# Shaping a nanobody against a helix of CbiX

The surface this nanobody covers is mostly the face of one helix, where charged side chains surround exposed leucine and isoleucine. A nearby loop and an arginine from another helix complete the patch. It belongs to CbiX, a cobalamin biosynthesis protein from Eubacteriales.

Target sequence: MKAILIIAHGSKVKETDLIMESYMNALKQRHPEVKFEKCYLQLMAPLLLDAVEKLYNEGVREIKAFPFFLFNGNHIKEDIPAELDSLKERFTDLKIEFLENIGFDEKLVDVICERVGL

Starting nanobody: QVQLQESGGGLVQPGGSLRLSCAASGLTFDLYVMSWYRQAPGKERELVATTFSDGSNTQYADSVKGRFTISRDNAKNTVSLQMNSLKPEDTAVYYCNLLALVGTRVEEYWGQGTQVTVSS

A model of the two together, with the target as the first chain:
Amino acid sequence: MKAILIIAHGSKVKETDLIMESYMNALKQRHPEVKFEKCYLQLMAPLLLDAVEKLYNEGVREIKAFPFFLFNGNHIKEDIPAELDSLKERFTDLKIEFLENIGFDEKLVDVICERVGL
Amino acid sequence: QVQLQESGGGLVQPGGSLRLSCAASGLTFDLYVMSWYRQAPGKERELVATTFSDGSNTQYADSVKGRFTISRDNAKNTVSLQMNSLKPEDTAVYYCNLLALVGTRVEEYWGQGTQVTVSS
């Protein structure tokens, strides 16, 4: 069984989870055959470890992990890979592919132009 | 449009229990986060508990963890706060709060508040 795991930073600001759930619902609507899960690095549930454990207990053995970040911080770039490596050691039959973050994308330029009235 | 109405406040002795309820009406969206806040006289409003959109994810302030339980009924658009083992420090006006994404904007709605008084 395969799943896509969307990883966000987390925050004390409640609207973070509202925004994330809106993205998750849109993804599930577009691809109802795909198992999507969200998680946070800190401050909000589910945390990365808890989300992976839940997926594993549901029978998932292949995860594509997508970091929902515009930029790579040195802290985040190191912490996420370290946690994923620890999870692979804990769940030895689990494959985790860590995908590239958002970075630059022409679609984001379109969003900026729309927001600024161009 | 969106209206929030709290109920269930009152006077209770230390160690007692109360159950607050908040009914939401006029909702035009399916995803929303509901919370309880409280404000004691002379203090800043503080977050007490949050229930996220499907009700399975909840968060609590450290001062109420283990004593208060937030729950929601999405069919009735109602959130409740079960408050057990009440202390004088829990005395405050309790406010219902709702957050929703409307288009691209986060909209925030507040109830008018219900008084909880914990006193001998």
């Amino acid at each position: 069984m395969k799943a896509i795991l969307i990883i966000a930073h987390g925050s004390k600001v409640k609207e973070t989870d509202l925004i994330m759930e809106s993205y998750m619902n849109a993804l599930k609507q577009r691809h109802p055959e795909v198992k999507f899960e969200k998680c946070y690095l800190q401050l909000m549930a589910p945390l990365l470890l808890d989300a992976v454990e839940k997926l594993y207990n549901e029978g998932v053995r292949e995860i594509k992990a997508f970091p929902f970040f515009l930029f790579n911080g040195n802290h985040i770039k190191e912490d996420i890979p370290a946690e994923l490596d620890s999870l692979k050691e804990r769940f030895t039959d689990l494959k985790i592919e860590f995908l590239e973050n958002i970075g630059f994308d022409e679609k984001l330029v379109d969003v900026i132009c729309e927001r600024v009235g161009l | 449009q969106v209206q929030l109405q709290e109920s269930g406040g009152g006077l209770v002795q230390p160690g007692g229990s109360l159950r607050l309820s908040c009914a939401a009406s006029g909702l035009t969206f399916d995803l929303y986060v509901m919370s309880w806040y409280r404000q004691a006289p002379g203090k800043e409003r503080e977050l007490v508990a949050t229930t996220f959109s499907d009700g399975s994810n909840t968060q609590y302030a450290d001062s109420v963890k283990g004593r208060f339980t937030i729950s929601r009924d999405n069919a009735k658009n109602t959130v409740s706060l079960q408050m057990n083992s009440l202390k004088p420090e829990d005395t405050a006006v309790y406010y219902c709060n709702l957050l929703a994404l409307v288009g691209t904007r986060v909209e925030e709605y507040w109830g008018q508040g219900t008084q909880v008084t914990v006193s001998s």

Every structure and binding effect here comes from a prediction model, so treat them as plausible guesses, not measurements. Residues are numbered sequentially along each chain, without an antibody scheme.

At the start, the binder's S35, Y37 and N97 hydrogen bond to the target's K14, while its L31, V33 and L101 rest against target L18. Each step alters the parent, meaning the best design so far.

## 1. What do F29S and L99P do?

The pair ranks lower than the starting design, which stays the parent. Binder F29 in CDR1 has no steady target contact, while L99 in CDR3 lies against target K14 and E15. The variant has no reliable pose. Proline may distort CDR3, or losing the phenylalanine may loosen CDR1.

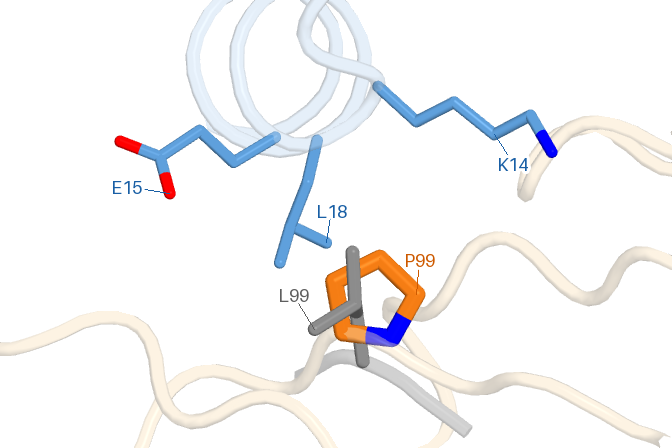
L99P near target K14, E15 and L18, with the old side chain gray, the new one orange and the target's residues blue. These views use one predicted model apiece and draw its polar contacts as dashes; the description keeps to bonds found in a majority of the models.

## 2. How do V33Y and T104Y fare?

This variant is predicted to bind more tightly and becomes the parent. Where binder V33 touches only target L18, Y33 also lies against D17 and E21 and hydrogen bonds to D17. In CDR3, Y104 keeps the threonine's contact with target R115.

The pose shifts, with binder F52, S56 and N57 engaging target E21 and binder S35 losing its bond to K14. Tyrosine's ring and hydroxyl plausibly suit this partly greasy, partly charged surface, but neither substitution can take the credit alone.

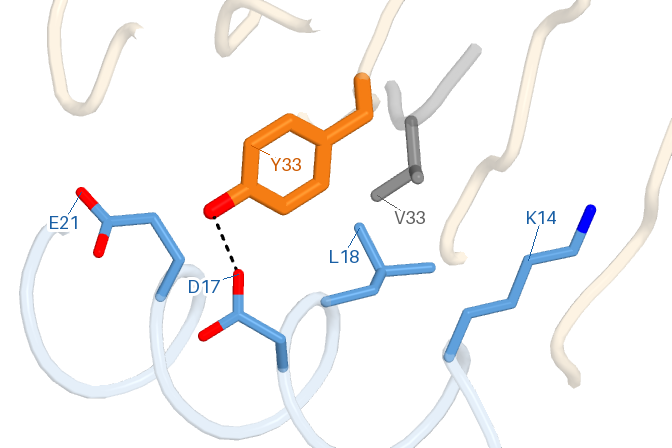
V33Y beside target K14, D17, L18 and E21.

## 3. What about Y33W, L99K, Y104W and V106F?

The set scores far below the parent and is dropped. In the parent, binder Y33 bonds to target D17, Y104 meets R115, and L99 and V106 cover E15 and L18. No convincing pose remains. The larger rings may crowd the interface, and the new lysine may repel target K14.

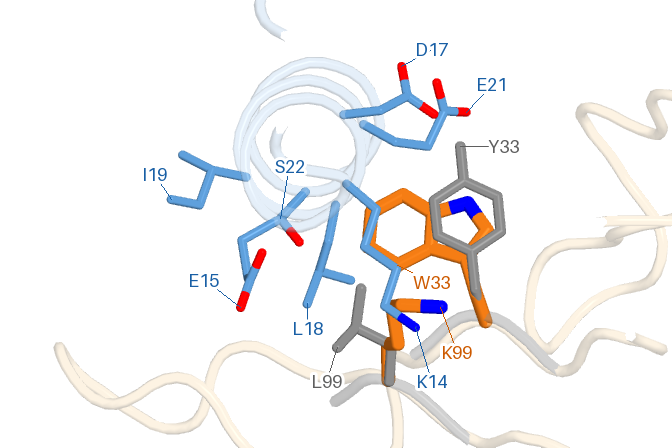
Y33W and L99K laid onto the parent's pose, with target K14, E15, D17, L18, I19, E21 and S22.

## 4. Where do N97D and L101I lead?

Predicted affinity is lower, so the parent stays. Both CDR3 residues originally only graze the target. D97 now forms a salt bridge with target K14, and I101 settles against L18 and I19. Elsewhere, binder S35 regains K14, but S56 and N57 lose E21 and V106 loses L18. Those losses may outweigh the attractive local gains.

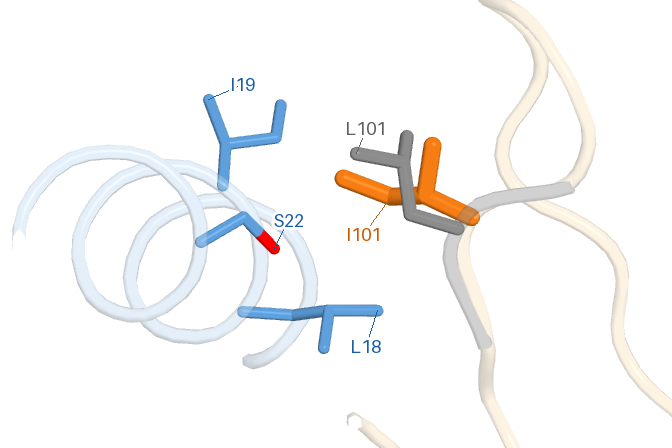
L101I with target L18, I19 and S22.

## 5. What happens with F52Y and Y104L?

The calculation strongly disfavors the pair, and it is set aside. Binder F52 in CDR2 normally rests on target E21 and N25, and Y104 on R115. The variant cannot be placed with confidence. The added hydroxyl may fit poorly, or leucine may be a weaker partner for arginine than a flat ring.

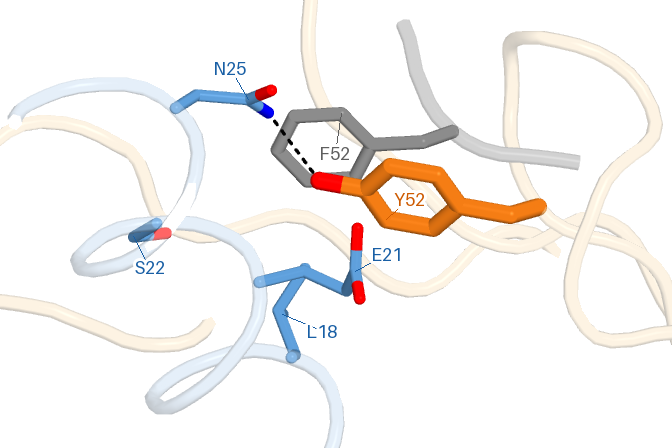
F52Y near target L18, E21, S22 and N25.

## 6. Does S53V change anything?

It ranks lower and is not kept. Neither serine nor valine at this CDR2 position touches the target steadily, so the effect looks indirect, perhaps through loop shape. Binder Y33 and L101 gain packing, but Y37 and E108 lose polar links to target K14, and S56 loses its bond to E21.

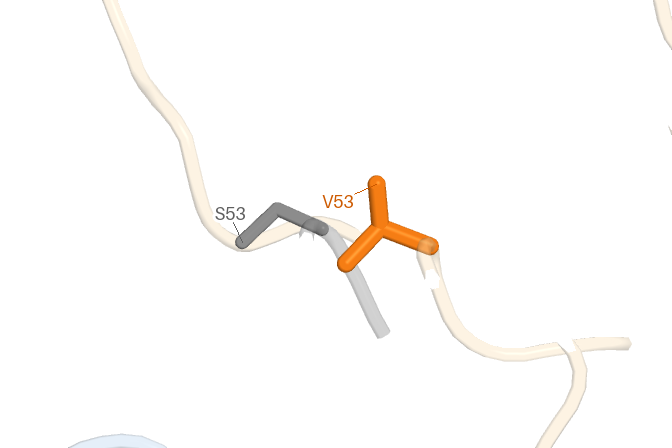
S53V, with no target residue close enough to draw.

## 7. How do Y33K and F52Y work together?

They are predicted to bind far more weakly, leaving the parent in place. Both positions normally meet target E21, and binder Y33 also covers D17 and L18. Lysine might seem a match for those acids, yet no dependable pose emerges. F52Y has now appeared twice with this result, though never alone.

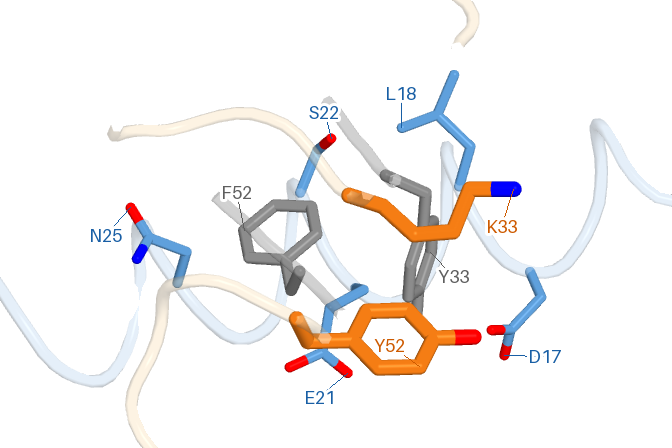
Y33K and F52Y laid onto the parent's pose, with target D17, L18, E21, S22 and N25.

## 8. What comes of S56L and Y104A?

This variant ranks far lower and is discarded. Leucine cannot make binder S56's hydrogen bond to target E21, and alanine offers R115 little of the tyrosine's surface. Either loss could explain why the model finds no clear pose.

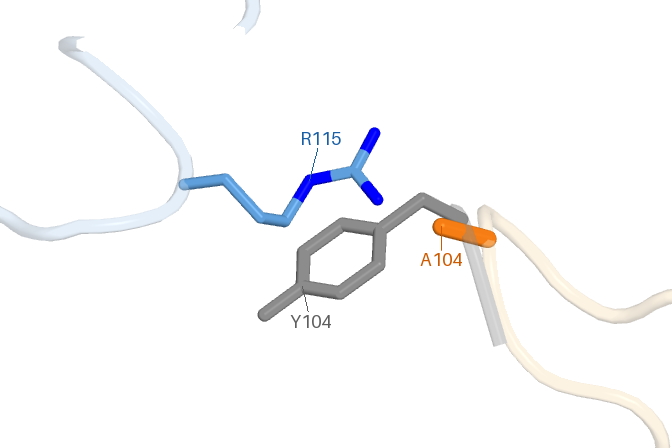
Y104A beside target R115.

## 9. What is the effect of L101E and Y104D?

Predicted affinity is much lower, and the parent stands. Binder L101 only brushes target L18 and S22, while Y104 lies on R115. Aspartate could in principle pair with that arginine, but the pose becomes uncertain. An acid near hydrophobic L18, on an already acidic helix, may be costly.

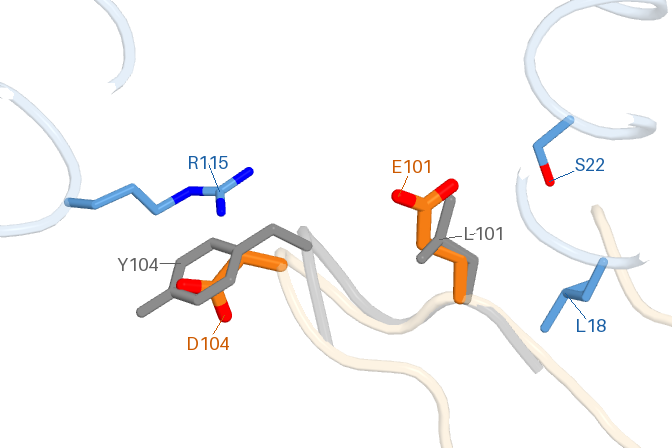
L101E and Y104D laid onto the parent's pose, with target L18, S22 and R115.

## 10. How does the design respond to D54P and L99A?

It scores far below the parent, so neither is kept. Binder D54 in CDR2 hydrogen bonds to target N25, and L99 covers K14, E15 and L18. Proline cannot make that side-chain bond, and alanine trims the packing without adding a polar group. With no trustworthy pose, the cause stays open.

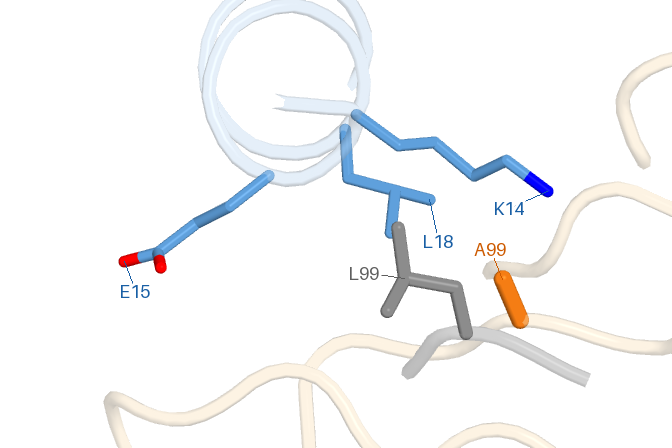
L99A with target K14, E15 and L18.

## 11. What does Y33L do alone?

It is predicted to bind more weakly, and the parent keeps its tyrosine. Leucine touches target K14 but gives up the bond to D17 and the packing on D17, L18 and E21. Binder D54 also ends up near the like-charged E21, and E108 loses its salt bridge to K14. In this setting, tyrosine appears to hold the better arrangement.

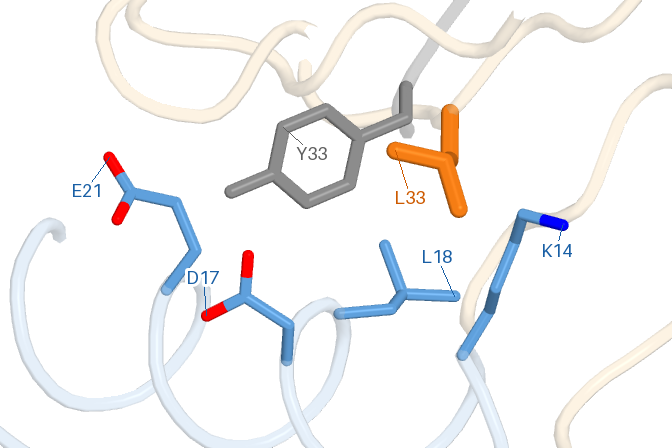
Y33L beside target K14, D17, L18 and E21.

## 12. What about Y33K, F52N, A100F and Y104D?

The combination is heavily disfavored by the calculation and is dropped. It removes the binder's rings from target L18, E21 and R115, and adds one at position 100, where alanine barely reaches L18. No reliable pose is found, and the blame cannot be assigned to one substitution.

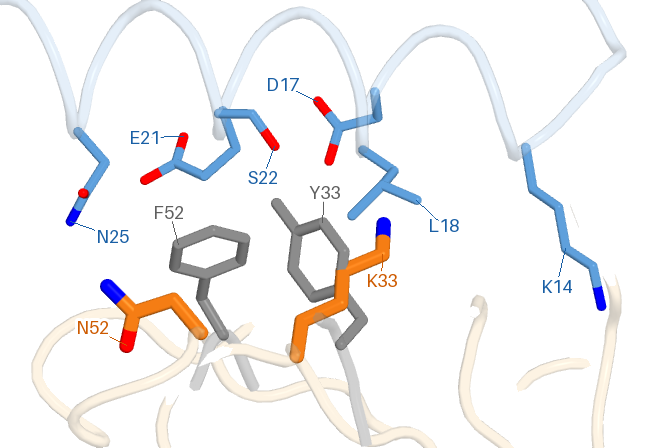
Y33K and F52N laid onto the parent's pose, with target K14, D17, L18, E21, S22 and N25.

## 13. Where do Y33L, G55P, N97E and L99S take the design?

The variant ranks higher and becomes the parent. The pose shifts, and binder L33 trades the tyrosine's hold on target D17 and E21 for packing on K14, while keeping L18. E97 forms a salt bridge to K14, which asparagine only grazed, though it also sits near the like-charged E15. S99 replaces leucine's purely nonpolar contacts with hydrogen bonds to K14 and E15. Position 55 in CDR2 stays off the target.

Y33L ranks lower on its own, so the gain depends on its companions. Plausibly, leucine covers the hydrocarbon stem of target K14 while E97 and S99 satisfy its charged tip.

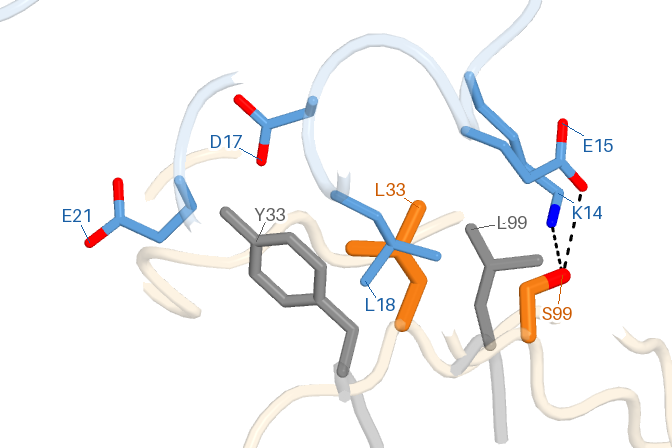
Y33L and L99S with target K14, E15, D17, L18 and E21.

## 14. What does E108W bring?

Predicted affinity is higher, and this becomes the parent. Since the pose shifted, binder E108 in CDR3 has been close to target E15, acid facing acid. Tryptophan lies against E15 and hydrogen bonds to it, while binder S99 loses its own bond to E15. This single substitution probably helps by turning repulsion into contact.

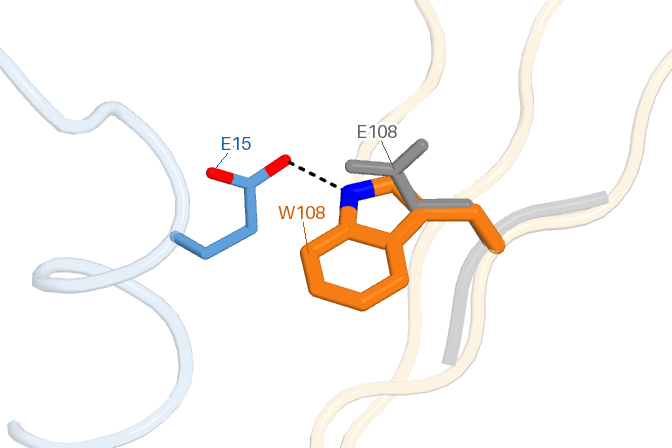
E108W beside target E15.

## 15. How do L33R and F52M fare?

They score far below the parent and are not kept. Binder L33 covers target K14 and L18, and F52 now sits against K14, D17 and M44. The variant lacks a credible pose. Arginine may repel K14, and flexible methionine may fill the ring's space poorly.

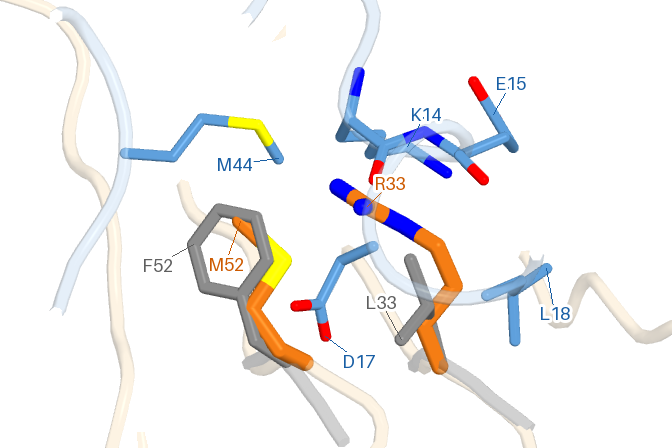
L33R and F52M laid onto the parent's pose, with target K14, E15, D17, L18 and M44.

## 16. What follows from L31Y, S53N, E97Q and Y104E?

The set is predicted to bind more weakly, so the parent stays. Binder Y31 bonds to target N25 but abandons leucine's packing on L18, E21 and S22. N53 loses the hydrogen bonds that serine now makes to D17, and Q97 reduces the K14 salt bridge to a hydrogen bond. E104 gains a salt bridge with R115, apparently too little to compensate.

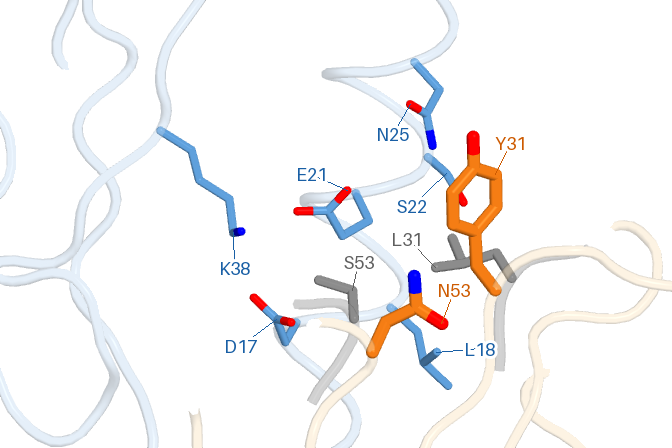
L31Y and S53N with target D17, L18, E21, S22, N25 and K38.

## What does this target want?

The best design is the one from step 14, carrying V33L, G55P, N97E, L99S, T104Y and E108W. It ranks far above the start, with moderate confidence in its modelled interface.

Final nanobody: QVQLQESGGGLVQPGGSLRLSCAASGLTFDLYLMSWYRQAPGKERELVATTFSDPSNTQYADSVKGRFTISRDNAKNTVSLQMNSLKPEDTAVYYCELSALVGYRVEWYWGQGTQVTVSS

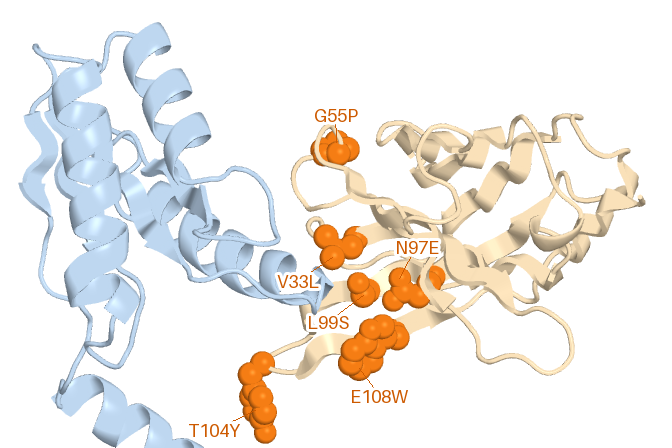
The final complex, with the target pale blue, the binder pale orange and side chains that differ from the start as orange spheres.

The predictions favor a binder built around target K14. Binder L33, Y37, L47, T50 and F52 pack against it, while an acid at 97 and a small polar residue at 99 meet its tip. Target E15 favors a neutral, hydrogen-bonding ring at binder position 108 over another acid, the one gain traced to a single substitution.

Along the helix, the favored design has leucines at 31, 33 and 101 for target L18 and I19, and serine at 53 for D17. At the edge, a tyrosine at 104 rests on target R115.

The calculations argue against positive charge at binder positions 33 and 99 and against replacing F52 or Y104, although those changes were only tried in combinations. They also discourage chasing a new salt bridge at the expense of existing contacts, or judging a side chain apart from its neighbors.